The target was a secreted protein/lipoprotein from Streptomyces.

Target sequence: MATAEVLAAYRQYLAEVTKAYARASTEGTDIEKYSSGAALATVQSETKAMNKAGQVTTGKPGSTPEVTAISLDRTVPKATITDCMDVSRWTLVDGATRKEVGLPTERLTRYVDVISVEKWRKQWIVIEEKPQERTC

Starting nanobody, numbered sequentially rather than by an antibody scheme: QVQLVESGGGLVQAGGSLRLSCAASGSTDNIRIMGWYRQAPGKQREVVATSTSDGSTNYADSVKGRFTISRDNDKNTVDLQMNNLKPEDTADYYCRALGVLSPMLKYEYWGQGTQVTVSS

Predicted starting complex, target first:
Amino acid sequence: MATAEVLAAYRQYLAEVTKAYARASTEGTDIEKYSSGAALATVQSETKAMNKAGQVTTGKPGSTPEVTAISLDRTVPKATITDCMDVSRWTLVDGATRKEVGLPTERLTRYVDVISVEKWRKQWIVIEEKPQERTC
Amino acid sequence: QVQLVESGGGLVQAGGSLRLSCAASGSTDNIRIMGWYRQAPGKQREVVATSTSDGSTNYADSVKGRFTISRDNDKNTVDLQMNNLKPEDTADYYCRALGVLSPMLKYEYWGQGTQVTVSS
């Protein structure tokens, strides 16, 4: 079923993002299998910056995704995922000492995110994330 | 770091108009959403209008047709034109900005607020 395939691909994308951030590198991950466009570019840029700073993440994001739109009758099928993200347990640490790096008080730890996905060949991939004003 | 400064609040008669302005300064490159919120005495803060950097806007039902949000991405300002004001629009109005760097790093910034009082 297309919605189940979309959600499965999104969960794999989050898993690969988590791996990439935990090592401050996309090398050795499948992130490019599950993302492209702005979503991939952001992960590549941020992991490069984290690597330069000697910082990695620990923990993982909480995720409650739902497919809220799907259009299969296009040359490139598209879908929209709405997710209640909780990043309160996804934190930054020094790569060598593993001590927590303080994050600004302005950081949002719980937010609604809208994710754009497209089906390229036989694989659903994440193209873009857009945070929303709605709370969850 | 981002600082938000509101202006344009005041006292106005019912049916009148006010224009609020909010200017963002500092590290503004990653601001994706700017908007106006309000809090009336004894009530929770509520969204009034928002503007996304791609030009999308959203309005609370109670202000549709009366309020217009406009945003200047080059100057990092967001204005709220409030027409046909009613006593129930009386509140402290706050500017909010949402910055997005990555899936892990999203930030919100608030201004200090500006008071709008609509007399009958």
């Amino acid at each position: 079923m297309a919605t189940a395939e979309v959600l499965a691909a999104y969960r794999q994308y989050l898993a690969e993002v988590t791996k990439a951030y935990a090592r401050a590198s996309t090398e050795g991950t499948d992130i490019e299998k599950y993302s492209s466009g702005a979503a991939l570019a952001t992960v590549q840029s941020e992991t490069k910056a984290m690597n330069k700073a000697g910082q990695v993440t620990t923990g993982k994001p909480g995720s409650t995704p739902e497919v809220t739109a799907i259009s299969l009758d296009r040359t490139v099928p598209k879908a929209t995922i709405t997710d209640c993200m909780d990043v309160s347990r996804w934190t930054l640490v020094d790569g060598a000492t593993r001590k927590e790096v303080g994050l600004p008080t302005e950081r949002l730890t719980r937010y609604v995110d809208v994710i754009s996905v497209e089906k390229w060949r036989k694989q659903w991939i994440v193209i873009e994330e857009k945070p929303q004003e709605r709370t969850c | 770091q981002v600082q938000l400064v509101e202006s344009g609040g005041g006292l106005v008669q019912a049916g009148g108009s006010l224009r609020l302005s909010c200017a963002a300064s500092g590290s503004t490159d990653n601001i994706r959403i700017m908007g106006w919120y309000r809090q009336a005495p004894g009530k929770q803060r509520e969204v009034v209008a928002t503007s996304t950097s791609d030009g999308s806007t959203n309005y609370a039902d109670s202000v549709k047709g009366r309020f217009t949000i406009s945003r200047d991405n080059d100057k990092n300002t967001v204005d709220l034109q409030m027409n046909n004001l009613k006593p129930e629009d009386t509140a402290d109005y706050y500017c909010r900005a949402l910055g997005v760097l990555s899936p892990m790093l999203k930030y919100e910034y608030w201004g200090q607020g500006t008071q709008v009082t609509v007399s009958s």

All structures and outcomes here were computed, and none was confirmed by experiment.

## Variant 1: position 107

It would seem that Y to Q at position 107 left predicted affinity lower, so the starting nanobody remained the template. This CDR3 tyrosine had lain against target loop residues P104, E106 and R107. Glutamine no longer reached the arginine, which suggests that the broad ring covered this loop better.

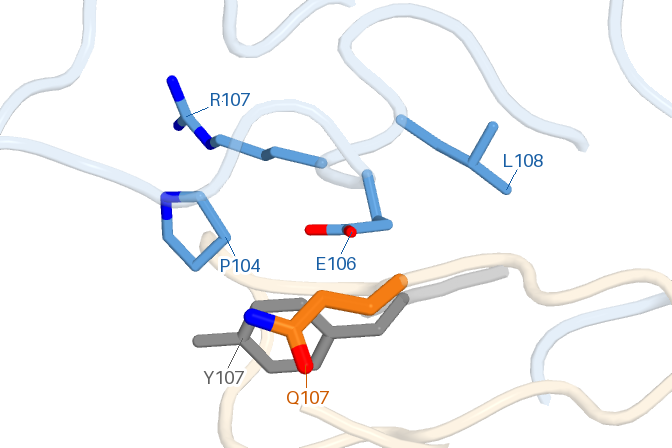
Y to Q at position 107, with the old side chain in gray, the new one in orange and target P104, E106, R107 and L108 in blue. Dashes in these pictures mark polar contacts in a single prediction; the text follows the consensus of the predictions, so the two can differ.

## Variant 2: position 102

Versus the template, S to H at position 102 was predicted to bind far worse. The CDR3 serine had sat against target Y21 and E46. The variant could not be placed reliably on the target, so crowding by the larger ring is only a plausible explanation.

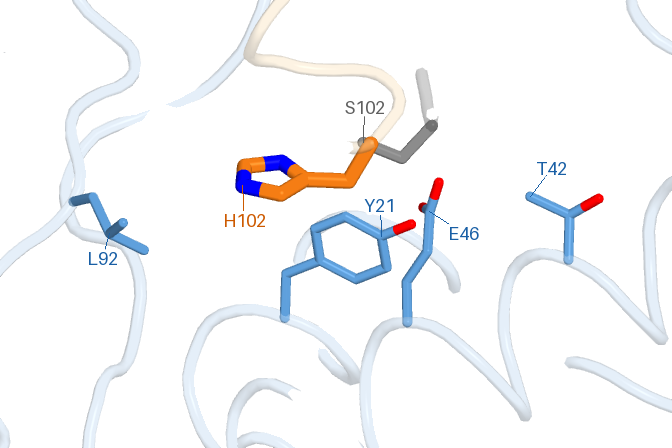
S to H at position 102, with target Y21, T42, E46 and L92.

## Variant 3: positions 33, 50 and 102

Introduced together, I to W at position 33, T to Q at position 50 and S to R at position 102 severely impaired predicted binding. Binder I33 in CDR1 and T50 in CDR2 had both rested on target E133, while S102 met target Y21 and E46. Every replacement added bulk, but the resulting geometry was uncertain and none could be blamed individually.

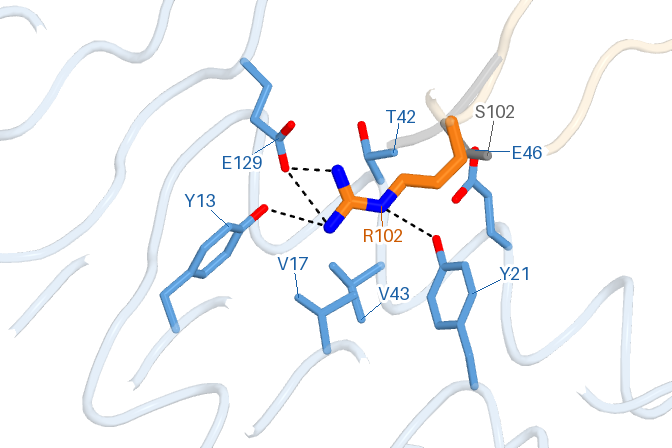
S to R at position 102, with nearby target residues including Y21, T42 and E46.

## Variant 4: position 98

L to F at position 98 appeared to lower modelled affinity. The CDR3 leucine had made a nonpolar contact with P131, on a target strand. Phenylalanine is also hydrophobic, so its size or rigidity may have been the difficulty, though no dependable structure emerged to show this.

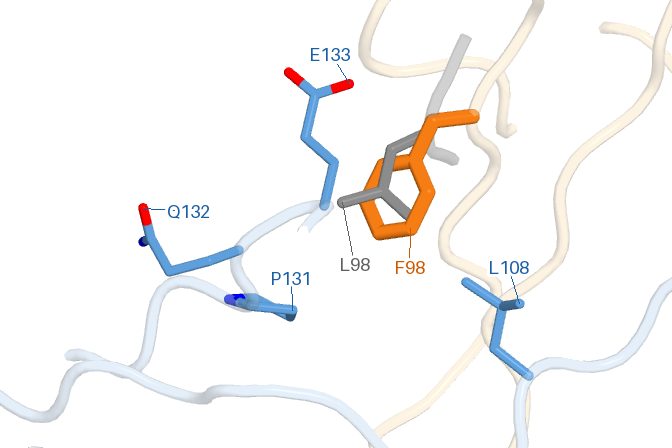
L to F at position 98, with target L108, P131, Q132 and E133.

## Variant 5: position 101

Compared with the template, L to F at position 101 was expected to bind worse. The CDR3 leucine had only grazed target helix residues T42 and E46. Phenylalanine brushed E46 alone, and binder M104 lost its packing against target R107. The ring apparently offered little to this polar patch.

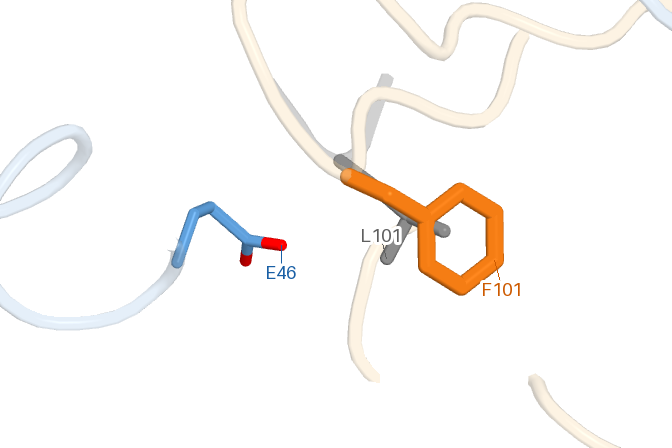
L to F at position 101, with target E46.

## Variant 6: position 98

In this binder, L to E at position 98 greatly weakened predicted binding. The complex was too uncertain to interpret, but a carboxylate would be a poor substitute for leucine against target P131, and nearby target E133 might have repelled it.

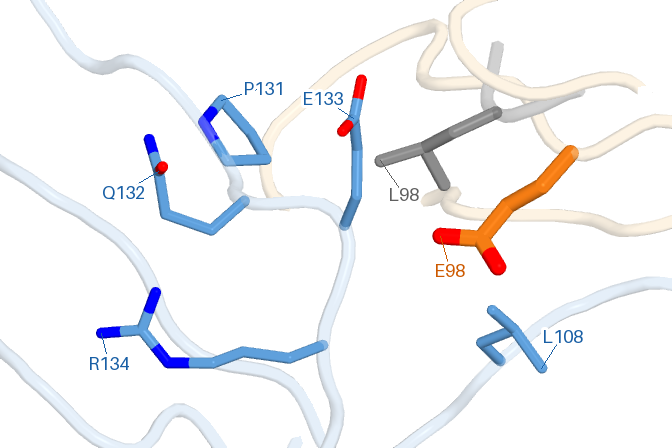
L to E at position 98, with target L108, P131, Q132, E133 and R134.

## Variant 7: position 96

It would seem that R to A at position 96 left computed affinity much lower. This CDR3 arginine had made only glancing contact with target L108 and E133, and the variant had no trustworthy placement. The contacts did not explain so large a loss, although charge attraction or support of the loop could have mattered.

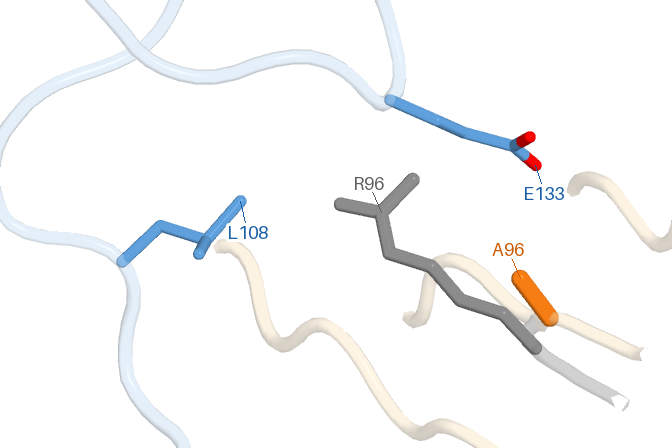
R to A at position 96, with target L108 and E133.

## Variant 8: position 104

Against the template, M to P at position 104 was predicted to bind far worse. The CDR3 methionine had nestled among target Y21, T57, W90, T91, L92 and R107, with its backbone hydrogen-bonded to R107. No reliable arrangement was found with proline, which probably filled this pocket poorly and constrained the backbone.

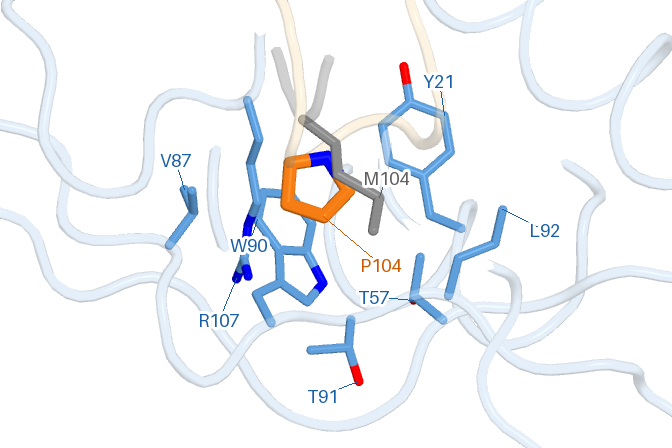
M to P at position 104, with target residues including Y21, T57, W90 and R107.

## Variant 9: position 102

When introduced, S to G at position 102 impaired modelled binding. Serine's packing against target Y21 and E46 dwindled to a light touch. Taken with the histidine result, this suggested a site suited to a small side chain, though glycine's flexibility may also have cost something.

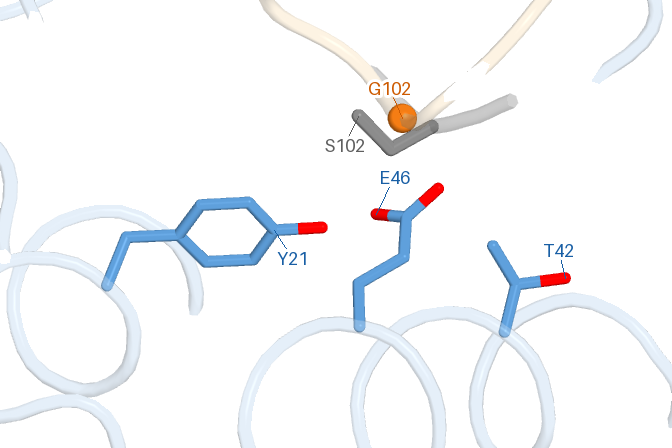
S to G at position 102, with target Y21, T42 and E46.

## Variant 10: position 105

L to P at position 105 appeared to reduce predicted affinity sharply. The CDR3 leucine had merely skirted target E46, L103 and R107, so lost packing seemed an insufficient reason. Proline may have distorted the loop between binder M104 and K106, but the model was too uncertain to tell.

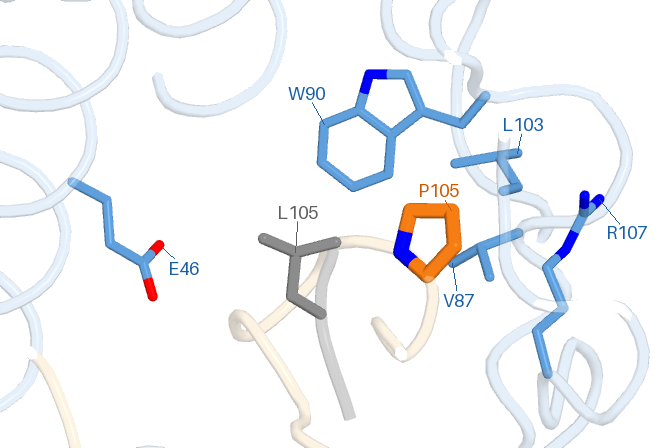
L to P at position 105, with target E46, V87, W90, L103 and R107.

## Variant 11: position 106

Relative to the template, K to Y at position 106 was expected to bind much worse. The CDR3 lysine had paired backbones with target L108, lain along Y111 and P131, hydrogen-bonded to Y111 and formed a salt bridge with E129. Tyrosine gave no credible binding geometry. A neutral ring presumably could not stand in for a slender chain with a positive tip.

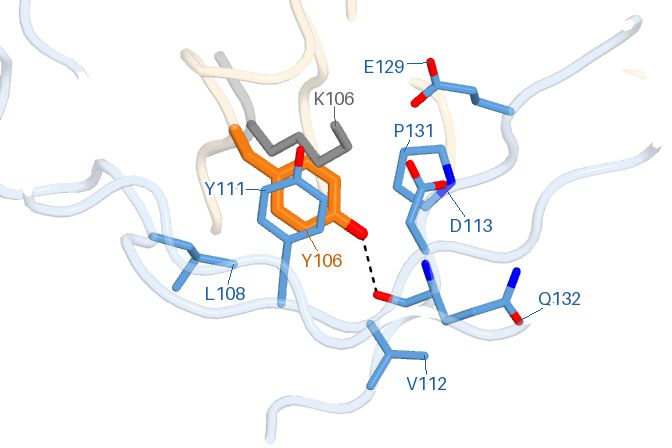
K to Y at position 106, with target residues including L108, Y111, D113 and E129.

## Variant 12: position 103

Placed in this binder, P to M at position 103 improved predicted binding, and the variant became the template. Methionine kept the CDR3 proline's contacts with target W90 and E129 and its backbone hydrogen bond to Y111, while extending to target L14 and M85. That added hydrophobic packing probably explained the gain.

Elsewhere, binder L105 settled against target L103. Binder L98 and M104 lost packing against target P131 and R107, respectively, and binder K106 lost its hydrogen bond to target Y111.

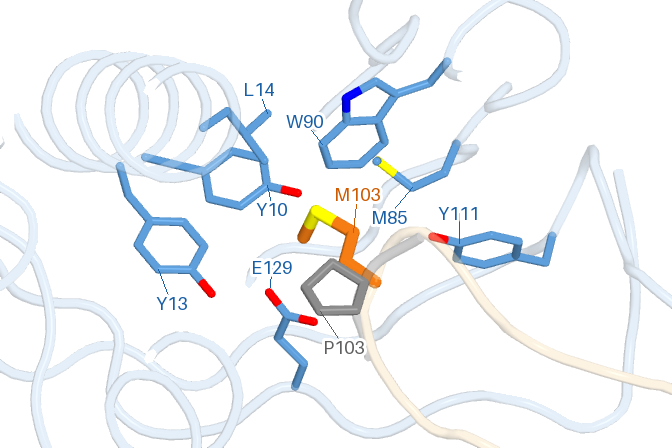
P to M at position 103, with target residues including L14, M85, W90 and Y111.

## Variant 13: positions 98, 104 and 106

It would seem that L to S at position 98, M to W at position 104 and K to Y at position 106 together left predicted affinity far below the new template's. Binder L98 had been only loosely engaged, but M104 had occupied the pocket by target W90, and K106 had lain against target Y111. The new contacts could not be established. The tyrosine had already been damaging alone and may have contributed again.

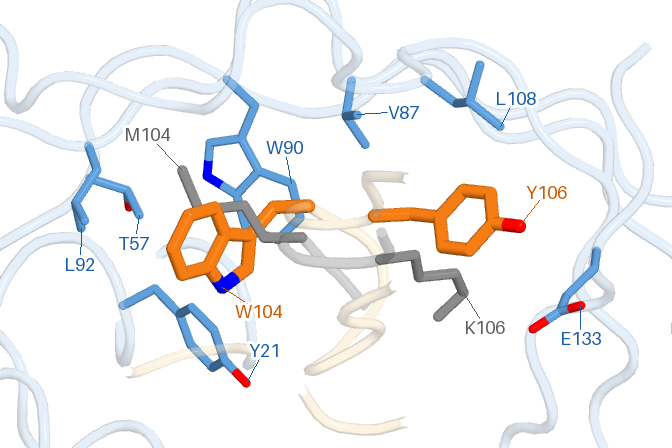
M to W at position 104 and K to Y at position 106, with target residues including Y21, W90 and L108.

## Variant 14: position 101

Versus the template, L to Q at position 101 was predicted to bind better, and it was carried forward with M103. Where leucine had skimmed target T42 and E46, glutamine packed against E46 and hydrogen-bonded to it. An amide can donate a hydrogen bond to a carboxylate, which likely explains its advantage over both leucine and phenylalanine.

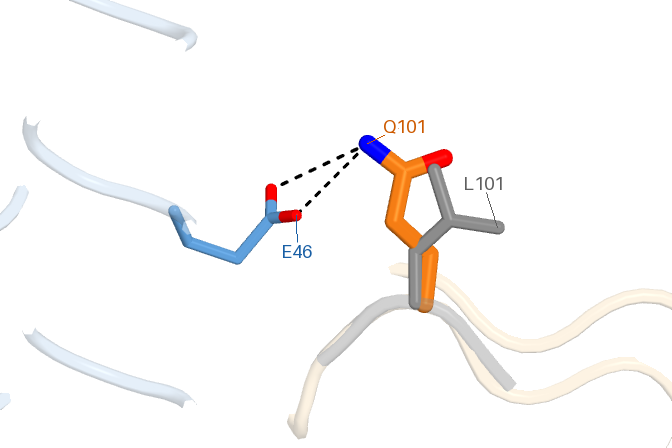
L to Q at position 101, with target E46.

## Variant 15: positions 32, 33 and 104

Introduced together, R to Y at position 32, I to L at position 33 and M to I at position 104 improved modelled binding, and all three entered the template. In CDR1, arginine had hardly reached target E129 and P131, whereas tyrosine lay against K130 and P131. Binder L33 kept the contact with target E133 but not Q132. Binder I104 retained target T57, W90 and T91 and the backbone bond to R107, exchanging L92 for Y21.

Binder framework residues Y37 and V47 also closed on target E133, and binder R96 hydrogen-bonded to that residue's backbone, while binder K106 lost a salt bridge to target D113. Closer packing along target K130 to E133 may have helped, but no single replacement could be credited.

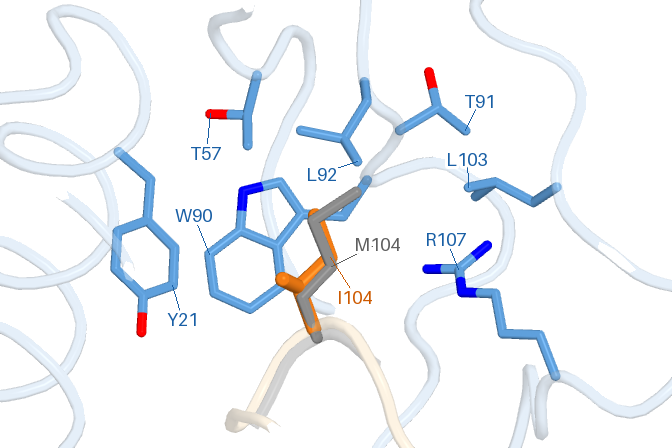
M to I at position 104, with target residues including Y21, T57, W90 and L92.

## Variant 16: position 104

I to T at position 104 appeared to leave computed affinity much lower. Threonine gained hydrogen bonds to target R107 and the backbone of W90, but gave up packing against Y21, T57 and T91. Farther away, binder Y32 lost contact with target K130, as did binder Y37 with target E133. The new polar bonds apparently could not repay the loss of hydrophobic filling.

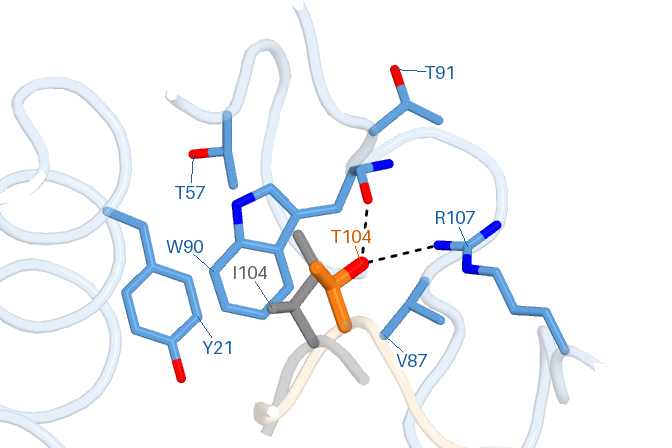
I to T at position 104, with target Y21, T57, V87, W90, T91 and R107.

## Variant 17: positions 33, 104 and 108

Compared with the template, the combination of L to R at position 33, I to W at position 104 and E to L at position 108 was predicted to bind far worse. Binder R33 gained a salt bridge to target E133 and a hydrogen bond to the backbone of P131. Tryptophan stayed in the pocket, adding target L92 and L103 but losing T91. The new CDR3 leucine preserved glutamate's backbone pairing with target E106 and packing against target L108.

These contacts did not readily explain the drop. One possible clue was that binder Y37 and V47 lost packing against target E133, and binder Y32 against target K130.

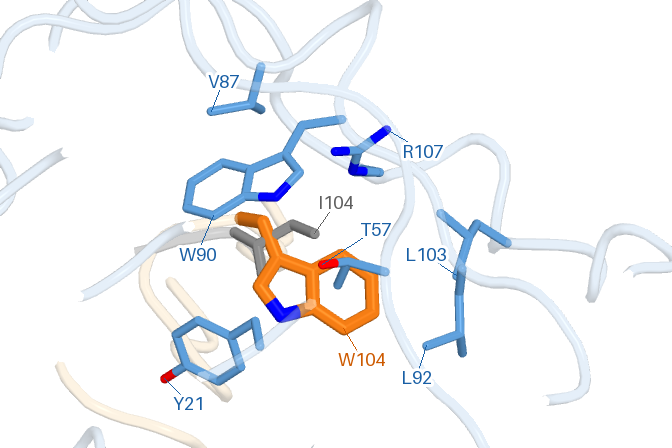
I to W at position 104, with target residues including Y21, W90, L92 and L103.

## Variant 18: positions 32, 102 and 109

In this binder, Y to H at position 32, S to A at position 102 and Y to H at position 109 together strongly impaired predicted binding. Binder H32 held target P131 but lost K130, A102 touched target Y21 as well as E46, and H109 in CDR3 still met target E106. Binder Q101 lost its hydrogen bond to target E46, while binder M103 and V47 drew away from target Y13 and E133, respectively. Several small losses may have added up, but their shares could not be separated.

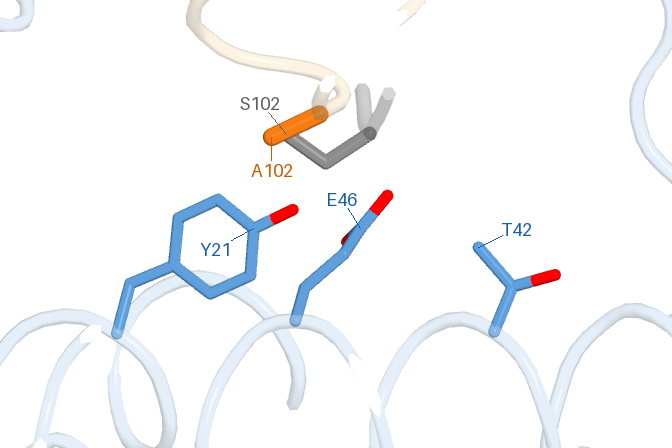
S to A at position 102, with target Y21, T42 and E46.

## The final design

The best design was variant 15, which carried Y32, L33, Q101, M103 and I104. Its interface was modelled with confidence, and it was predicted to bind far better than the starting nanobody.

Final sequence: QVQLVESGGGLVQAGGSLRLSCAASGSTDNIYLMGWYRQAPGKQREVVATSTSDGSTNYADSVKGRFTISRDNDKNTVDLQMNNLKPEDTADYYCRALGVQSMILKYEYWGQGTQVTVSS

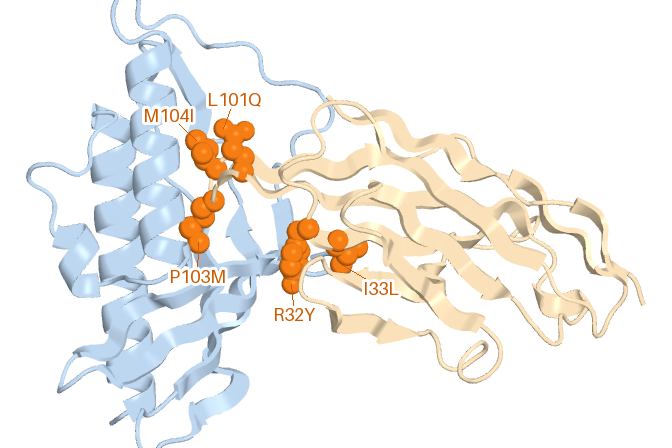
The final complex, with the target in pale blue, the binder in pale orange and side chains that differ from the start as orange spheres.

## What this target wants

CDR3 carried most of the interface. The predictions favored hydrophobic side chains at binder positions 103 and 104, with methionine reaching toward target Y13, L14 and M85, and isoleucine or methionine filling the pocket by target Y21 and W90. Facing target E46, they favored a hydrogen-bonding glutamine at 101 and a small serine at 102.

They also favored keeping binder R96 near target E133, leucine at 98 against target P131, lysine at 106 beside target E129, and tyrosine at 107 across the target loop. The backbones of binder 106 and 108 paired with that loop at target L108 and E106. Binder Y32 and L33 covered target K130, P131 and E133, though their benefit was seen only together with I104.

The predictions argued against proline at 104 or 105, threonine at 104, phenylalanine at 98 or 101, an acid at 98, histidine or glycine at 102, and the neutral replacements tried at 96 and 106. Tryptophan at 104 was suspect, but appeared only in combinations. Extra polar bonds did not rescue the variants that gave up packing in the pocket or around target E133.